Biochemist: The target is a DUF6306 domain-containing protein from Hyphomicrobiales.

Target sequence: MTEPDEPIEVSSPVCYAQEFEDYNRPAPLPAAELAGFLNVLLESERAGARVLARWCHEAGPDAGVGADTLAAVRDDEARYCAGLTEHLTRLGAEPSHVTGRFYDKAMTIAAWPDRLRFLDKGQSWVAREIRDKLPRIEDTALKAFLQEMLERHEHNLKLCAV

Starting minibinder: MEEVLREIFREMEYKDKEKAERLVKAVSEYAETGKLSTKDFEDEEELILLYLLKSKARKAHKSGSLEEFKREILALIGR

Predicted structure:
């Protein structure tokens, strides 16, 4: 009683599929593009940390969000600024000292519901940028850092969505 | 990393001895206990610096060089 039929013509679908995946994998980001991307994130996170530092001082009962929640997101943003700075330096790139344009735009917003929606847009934008670039990042430590950063931004969207 | 830290300190007006002492105290406490308190640091520049320094302080503590690390930070900030 035997069997089988392992077809030997077994250019098996698994082998074939692997070859297709290799041909379809996006090319890694060149070093200059990777540094530019990390610096855009750094400038955005710096702006977010600065916005949240100001707004957590202003949060009263009418804010619709607790000052402690804003401070926790601020601390996350500052932590990612530090991590991005460390990875940029390790990769031989110059970390930006610029505060992203998010800050200037945020400072024109007075109403708390509008502030919270603007924070949500910024968090969503960062998450989307990381998600789009991750497949083109080969550095294992950087990829792990950005994956954790993505997951925290998605978590923080849940905290700020009231 | 040291060059990045110097540039950050230069752009921050970190010549206030009280701020420097709070920073050193917080990273030393983290290095010794694993607990980091951010409640005394409301400026985003201070918070970024705190996070940059905390793992360095823990490595210095484990190697027995925490006091040298603390002196180095105070020298960068305002001495």
């Amino acid at each position: 009683m035997t069997e089988p039929d392992e077809p030997i013509e077994v250019s098996s679908p698994v082998c074939y599929a692997q070859e297709f995946e290799d041909y379809n994998r996006p090319a890694p980001l060149p070093a200059a593009e990777l540094a530019g991307f990390l610096n855009v994130l750094l400038e955005s996170e710096r702006a977010g940390a600065r916005v949240l530092a100001r707004w957590c001082h202003e949060a009263g009962p009418d804010a619709g969000v607790g000052a402690d929640t804003l401070a926790a997101v601020r601390d996350d943003e500052a932590r990612y600024c530090a991590g991005l700075t460390e990875h940029l330096t390790r990769l031989g790139a110059e970390p930006s000292h610029v505060t992203g344009r998010f800050y200037d735009k945020a400072m024109t917003i007075a109403a708390w519901p509008d502030r919270l929606r603007f924070l949500d847009k910024g968090q969503s934008w960062v998450a989307r940028e990381i998600r789009d670039k991750l497949p083109r990042i080969e550095d294992t430590a950087l990829k792990a850092f950005l994956q954790e950063m993505l997951e925290r931004h998605e978590h923080n969207l849940k905290l700020c969505a009231v | 990393m040291e060059e990045v830290l110097r540039e950050i300190f230069r752009e921050m007006e970190y010549k206030d001895k009280e701020k420097a002492e709070r920073l050193v105290k917080a990273v030393s406490e983290y290095a010794e206990t694993g607990k980091l308190s951010t409640k005394d640091f409301e400026d985003e520049e201070e918070l970024i610096l705190l996070y940059l320094l905390k793992s360095k302080a823990r490595k210095a503590h484990k190697s027995g060089s925490l006091e040298e690390f603390k002196r180095e930070i105070l020298a960068l900030i305002g001495r």

All structures, and all judgments of whether binding improves, worsens or holds, are computed rather than measured.

What happens on changing the binder's glutamate 42 to lysine and leucine 47 to proline?

Structural biologist: Glu42, in a loop, hydrogen-bonds to target His57, and Leu47, in helix 3, rests against target Arg74. The pair is predicted to be deleterious. Lys42 only grazes His57, and binder Thr38 loses target Asp75. Pro47 still meets Arg74, but probably strains the helix.

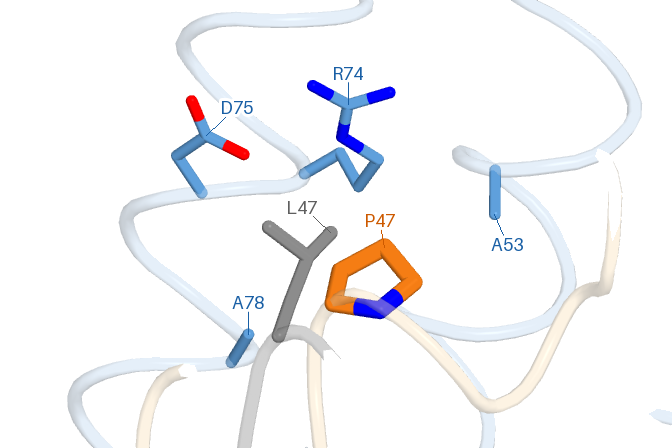
Leucine 47 to proline near target Arg74 and Asp75, with the old side chain gray, the new orange and target residues blue. Dashes in these pictures mark polar contacts in a single prediction; a bond that most other predictions lack is treated as absent in the text.

Biochemist: What about methionine 1 to arginine, glutamate 11 to alanine and glutamate 44 to glutamine?

Structural biologist: Met1 touches target Glu86, Glu11 touches target His97, and Glu44, in helix 3, forms a salt bridge with target Arg50. The predicted loss is large. Positions 1 and 11 disengage, while Gln44 keeps its packing without the charge pair. Any of these could contribute.

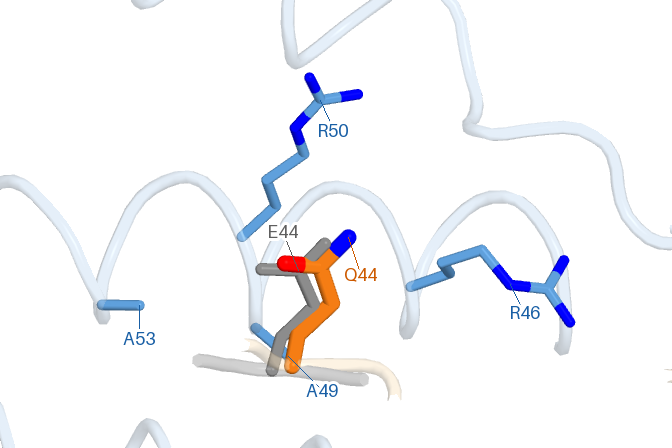
Glutamate 44 to glutamine beside target Ala49 and Arg50.

Biochemist: And threonine 38 to arginine, leucine 47 to lysine and tyrosine 51 to aspartate?

Structural biologist: Loop residue Thr38 hydrogen-bonds to target Asp75, Leu47 meets target Arg74, and Tyr51, in helix 3, covers target Ala78 and Arg79. This mutant is far less likely to bind, by the model, and cannot be placed reliably. Putting charges at packing positions may be responsible.

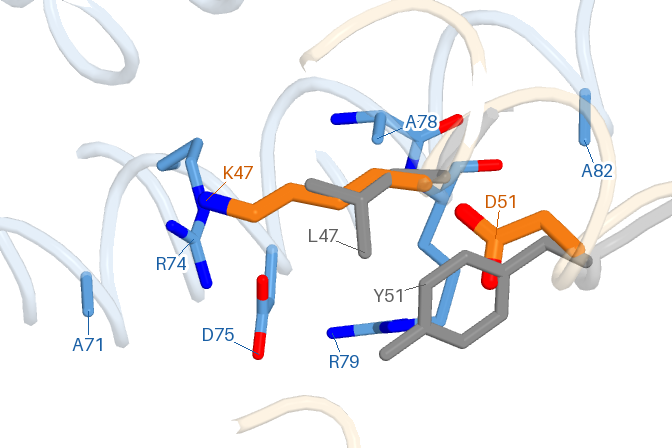
Tyrosine 51 to aspartate and leucine 47 to lysine, overlaid on the parent near target Arg74, Ala78 and Arg79.

Biochemist: How about threonine 38 to serine with tyrosine 51 to tryptophan?

Structural biologist: The originals contact target Asp75, Ala78 and Arg79. The mutant is far inferior by the score. Ser38 keeps the hydrogen bond but loses its packing, Trp51 covers the same residues, and binder Leu52 leaves target Thr85. These modest changes hardly explain so large a drop.

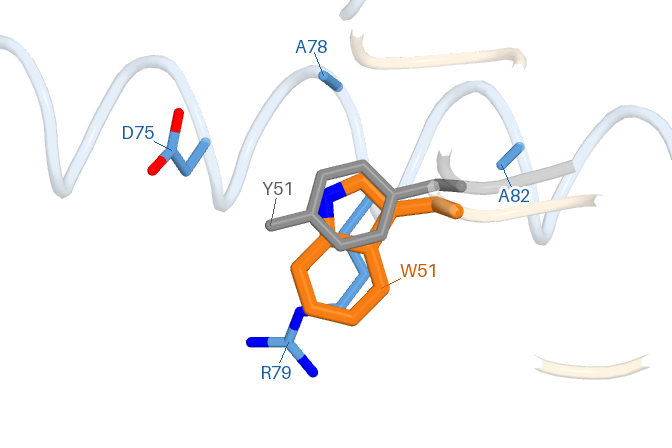
Tyrosine 51 to tryptophan beside target Ala78 and Arg79.

Biochemist: Threonine 38 to glutamate and glutamate 44 to aspartate?

Structural biologist: Their polar partners are target Asp75 and Arg50, respectively. This is predicted to be strongly deleterious, with no dependable binding arrangement. Glu38 may repel Asp75, and the shorter Asp44 may reach Arg50 poorly.

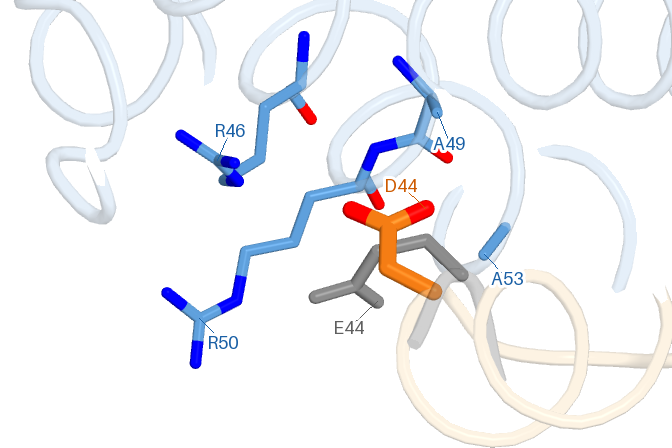
Glutamate 44 to aspartate, overlaid on the parent near target Arg46 and Arg50.

Biochemist: What of glutamate 44 to alanine, leucine 47 to phenylalanine and isoleucine 48 to glutamate?

Structural biologist: Along helix 3, Glu44 pairs with target Arg50, Leu47 meets target Arg74, and Ile48 sits against target Ala78 and Cys81. It is a predicted loss. Phe47 adds target Ala53, and binder Glu48 and Glu45 pair with target Arg46 and Arg50. Apparently that cannot offset losing the Glu44 bridge and Thr38's hold on target Asp75.

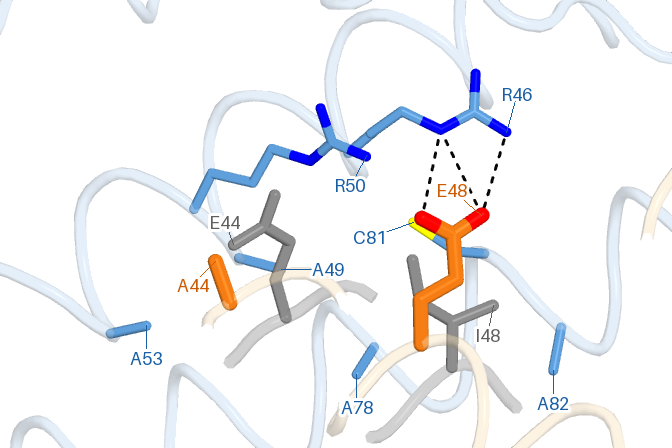
Isoleucine 48 to glutamate and glutamate 44 to alanine near target Arg46, Arg50 and Cys81.

Biochemist: And phenylalanine 41 to aspartate, glutamate 42 to histidine and glutamate 44 to glutamine?

Structural biologist: Phe41, in the loop, brushes target Arg74, while the glutamates engage target His57 and Arg50. The mutant is inferior by the score. The binder shifts, and Asp41 takes over the hydrogen bond to His57. The bridge to Arg50 and the bond to target Asp75 vanish, plausibly outweighing that.

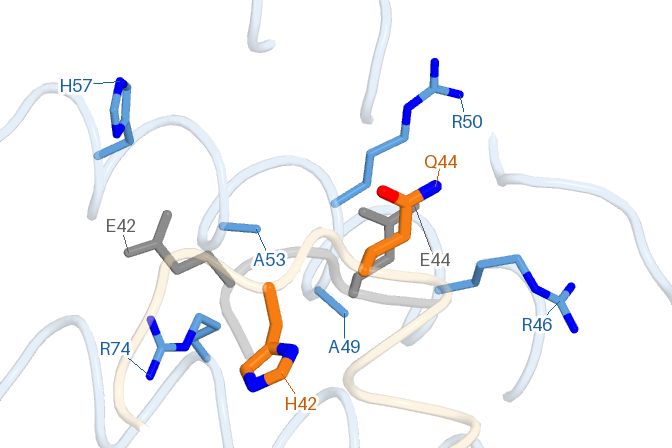
Glutamate 44 to glutamine and glutamate 42 to histidine near target Arg50, Ala53 and His57.

Biochemist: Valine 4 to isoleucine with leucine 47 to glycine?

Structural biologist: Val4, in helix 1, touches target Thr89, and Leu47 lies along target Arg74. A large loss is predicted, and the binder's placement becomes uncertain. Glycine removes packing and tends to loosen helices, though its effect is not isolated here.

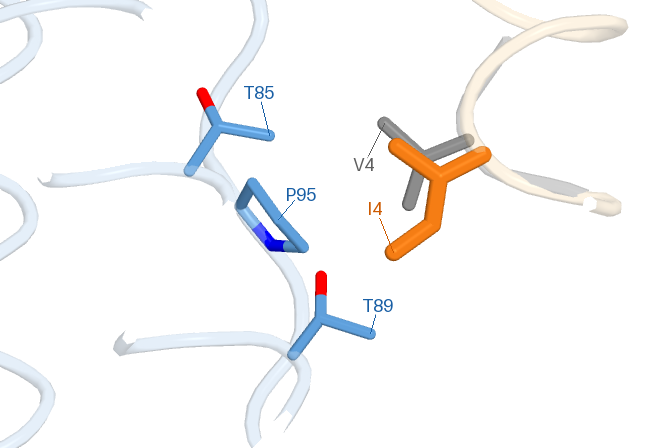
Valine 4 to isoleucine, overlaid on the parent near target Thr85 and Thr89.

Biochemist: What about glutamate 42 to aspartate, isoleucine 48 to valine and leucine 52 to asparagine?

Structural biologist: Glu42 bonds to target His57, Ile48 meets target Ala78 and Cys81, and Leu52, in helix 3, spans target Ala82, Thr85 and Glu86. The combination is predicted to be beneficial and replaces the starting design as the parent. Asp42 retains His57, Val48 adds Ala82, and Asn52 keeps only Ala82. Binder Glu44 gains a bridge to target Arg46, and binder Leu76 reaches Thr85. Smaller or more polar side chains may let their neighbors settle better.

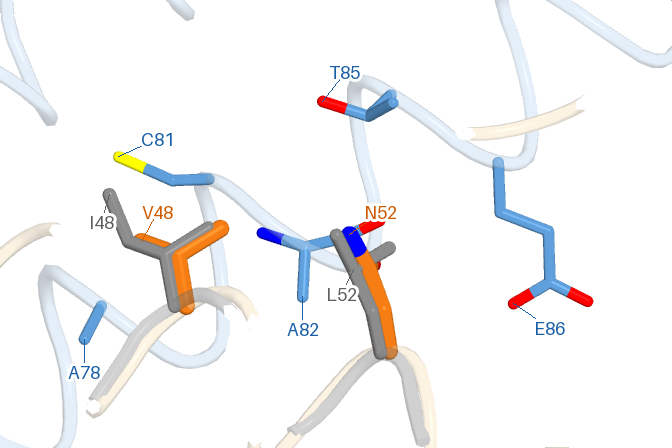
Isoleucine 48 to valine and leucine 52 to asparagine near target Ala78, Cys81 and Ala82.

Biochemist: From that parent, leucine 47 to phenylalanine and tyrosine 51 to methionine?

Structural biologist: These residues cover target Arg74, Ala78 and Arg79. By the model, binding becomes much less likely. No trustworthy complex emerges, so I can only infer that shape matters here as well as hydrophobicity.

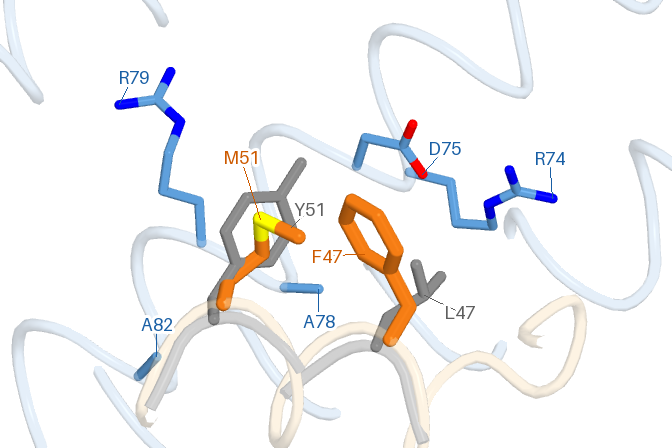
Tyrosine 51 to methionine and leucine 47 to phenylalanine, overlaid on the parent near target Arg74, Ala78 and Arg79.

Biochemist: Leucine 47 to isoleucine and asparagine 52 to leucine?

Structural biologist: Leu47 touches target Arg74, and Asn52 touches target Ala82. The score rates this mutant inferior. Ile47 adds target Ala78 and Leu52 regains target Thr85 and Glu86, but binder Tyr51 loses Ala78 and binder Glu44 loses target Arg46. The extra packing may displace other contacts.

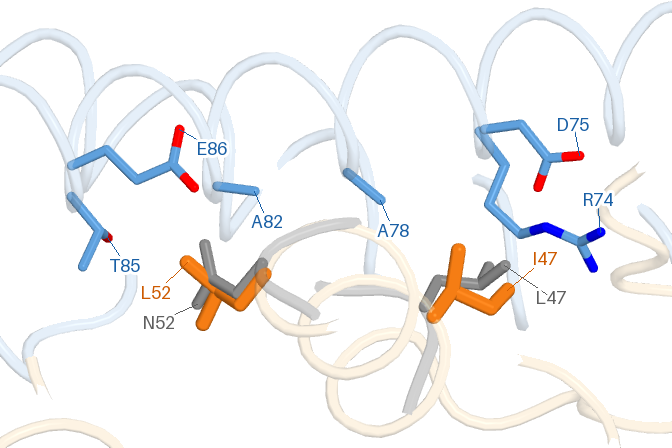
Leucine 47 to isoleucine and asparagine 52 to leucine near target Arg74, Ala78 and Glu86.

Biochemist: How do phenylalanine 41 to glutamine and tyrosine 51 to arginine fare?

Structural biologist: Phe41 skims target Arg74, and Tyr51 lies over target Ala78 and Arg79. They are predicted to be highly deleterious, leaving the docking unresolved. A positive charge replacing the ring beside Arg79 could be repelled.

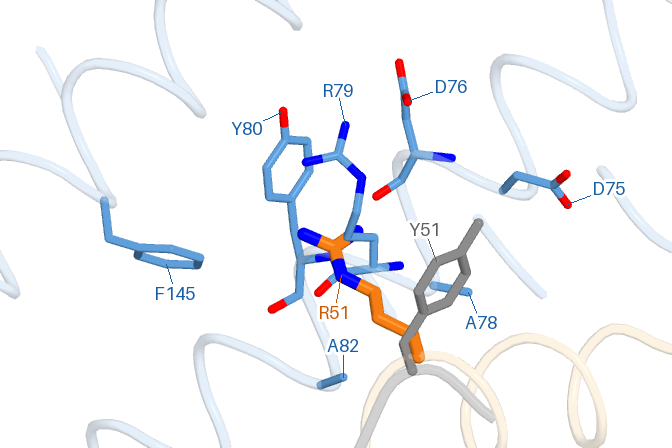
Tyrosine 51 to arginine, overlaid on the parent near target Asp75, Ala78 and Arg79.

Biochemist: And phenylalanine 41 to glutamate, asparagine 52 to phenylalanine and lysine 56 to arginine?

Structural biologist: Phe41 lightly contacts target Arg74, Asn52 meets target Ala82, and Lys56, in helix 3, pairs with target Glu86. The result is a large predicted loss. Glu41 makes a backbone hydrogen bond with Arg74 and Arg56 keeps the bridge, but Phe52 scarcely reaches Ala82. Bonds to target His57 and Arg46 disappear, perhaps because the loop rearranges or the ring fits poorly.

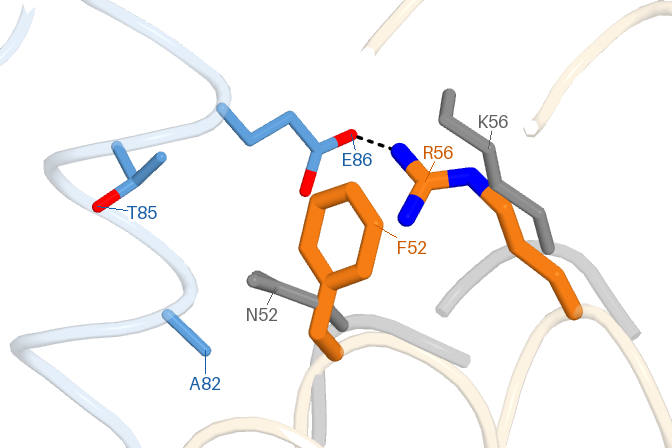
Asparagine 52 to phenylalanine and lysine 56 to arginine near target Ala82 and Glu86.

Biochemist: Aspartate 42 to arginine with valine 48 to isoleucine?

Structural biologist: Asp42 hydrogen-bonds to target His57, and Val48 contacts target Ala78, Cys81 and Ala82. This mutant is superior by the score and becomes the parent. Arg42 only grazes target Ala53 and His57, Ile48 covers Ala78 and Cys81, and binder Glu44 loses target Arg46. The contacts do not explain the gain.

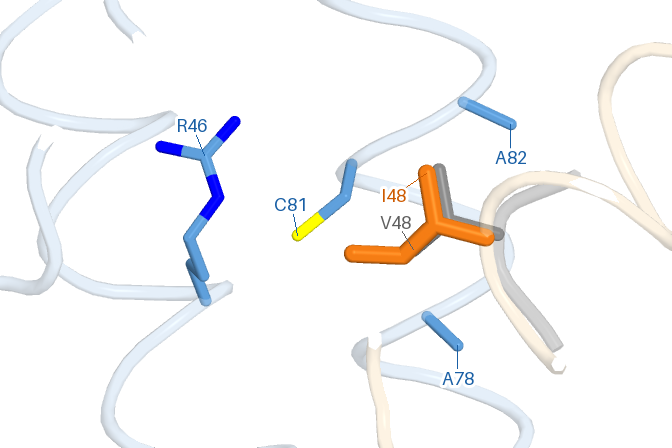
Valine 48 to isoleucine near target Ala78, Cys81 and Ala82.

Biochemist: What about aspartate 43 to glutamate, leucine 76 to phenylalanine and arginine 79 to isoleucine?

Structural biologist: Loop residue Asp43 brushes target Ala53, and Leu76, in helix 4, spans target Thr85, Glu86 and Thr89. The binder's terminal Arg79 pairs with target Glu94. The model makes this mutant far less likely to bind. Glu43 and Ile79 make no lasting contact, Phe76 keeps only Thr85, and binder Ser55 loses its hydrogen bond to Glu86. A bridge from binder Lys56 to Glu86 seemingly cannot compensate.

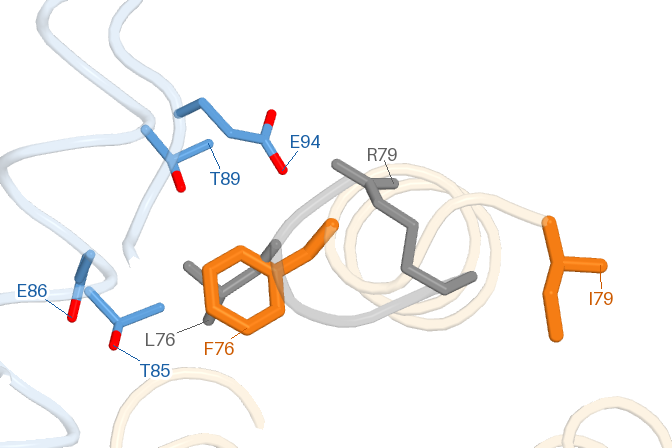
Leucine 76 to phenylalanine and arginine 79 to isoleucine near target Thr85, Glu86, Thr89 and Glu94.

Biochemist: Which design comes out best overall?

Structural biologist: The current parent, far superior to the start by the score. Its net mutations are glutamate 42 to arginine and leucine 52 to asparagine.

Its sequence: MEEVLREIFREMEYKDKEKAERLVKAVSEYAETGKLSTKDFRDEEELILLYNLKSKARKAHKSGSLEEFKREILALIGR

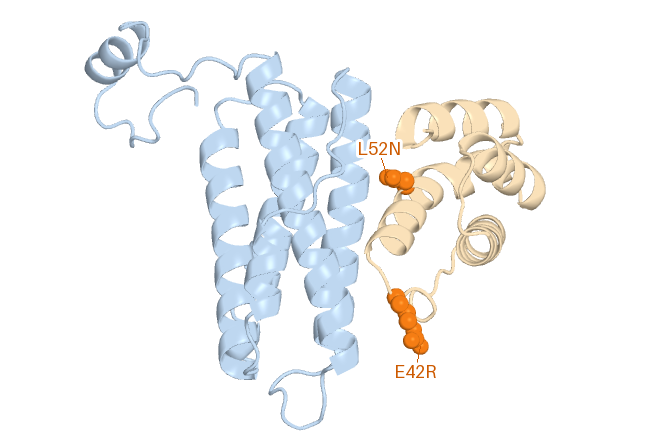
The final complex, with the target pale blue, the binder pale orange and side chains differing from the start as orange spheres.

Biochemist: So what does this target want from a binder?

Structural biologist: The predictions favor a helix 3 core of aliphatic Leu47 against target Arg74, branched Ile48 against target Ala78 and Cys81, and aromatic Tyr51 over target Asp75, Ala78 and Arg79. Binder Leu76 extends the packing to target Thr85, Glu86 and Thr89. Around this, binder Thr38 and Ser55 hydrogen-bond to target Asp75 and Glu86, while binder Glu44 and Arg79 complement target Arg50 and Glu94.

They also favor small, polar Asn52 together with Arg42 on the binder, so a hydrogen bond to target His57 appears dispensable. Since mutations always come in groups, individual effects remain inferences. With that caution, the predictions favor avoiding helix breakers at binder position 47, charges at 38, replacements for Tyr51 or Glu44, and bulky rings at 52 or 76.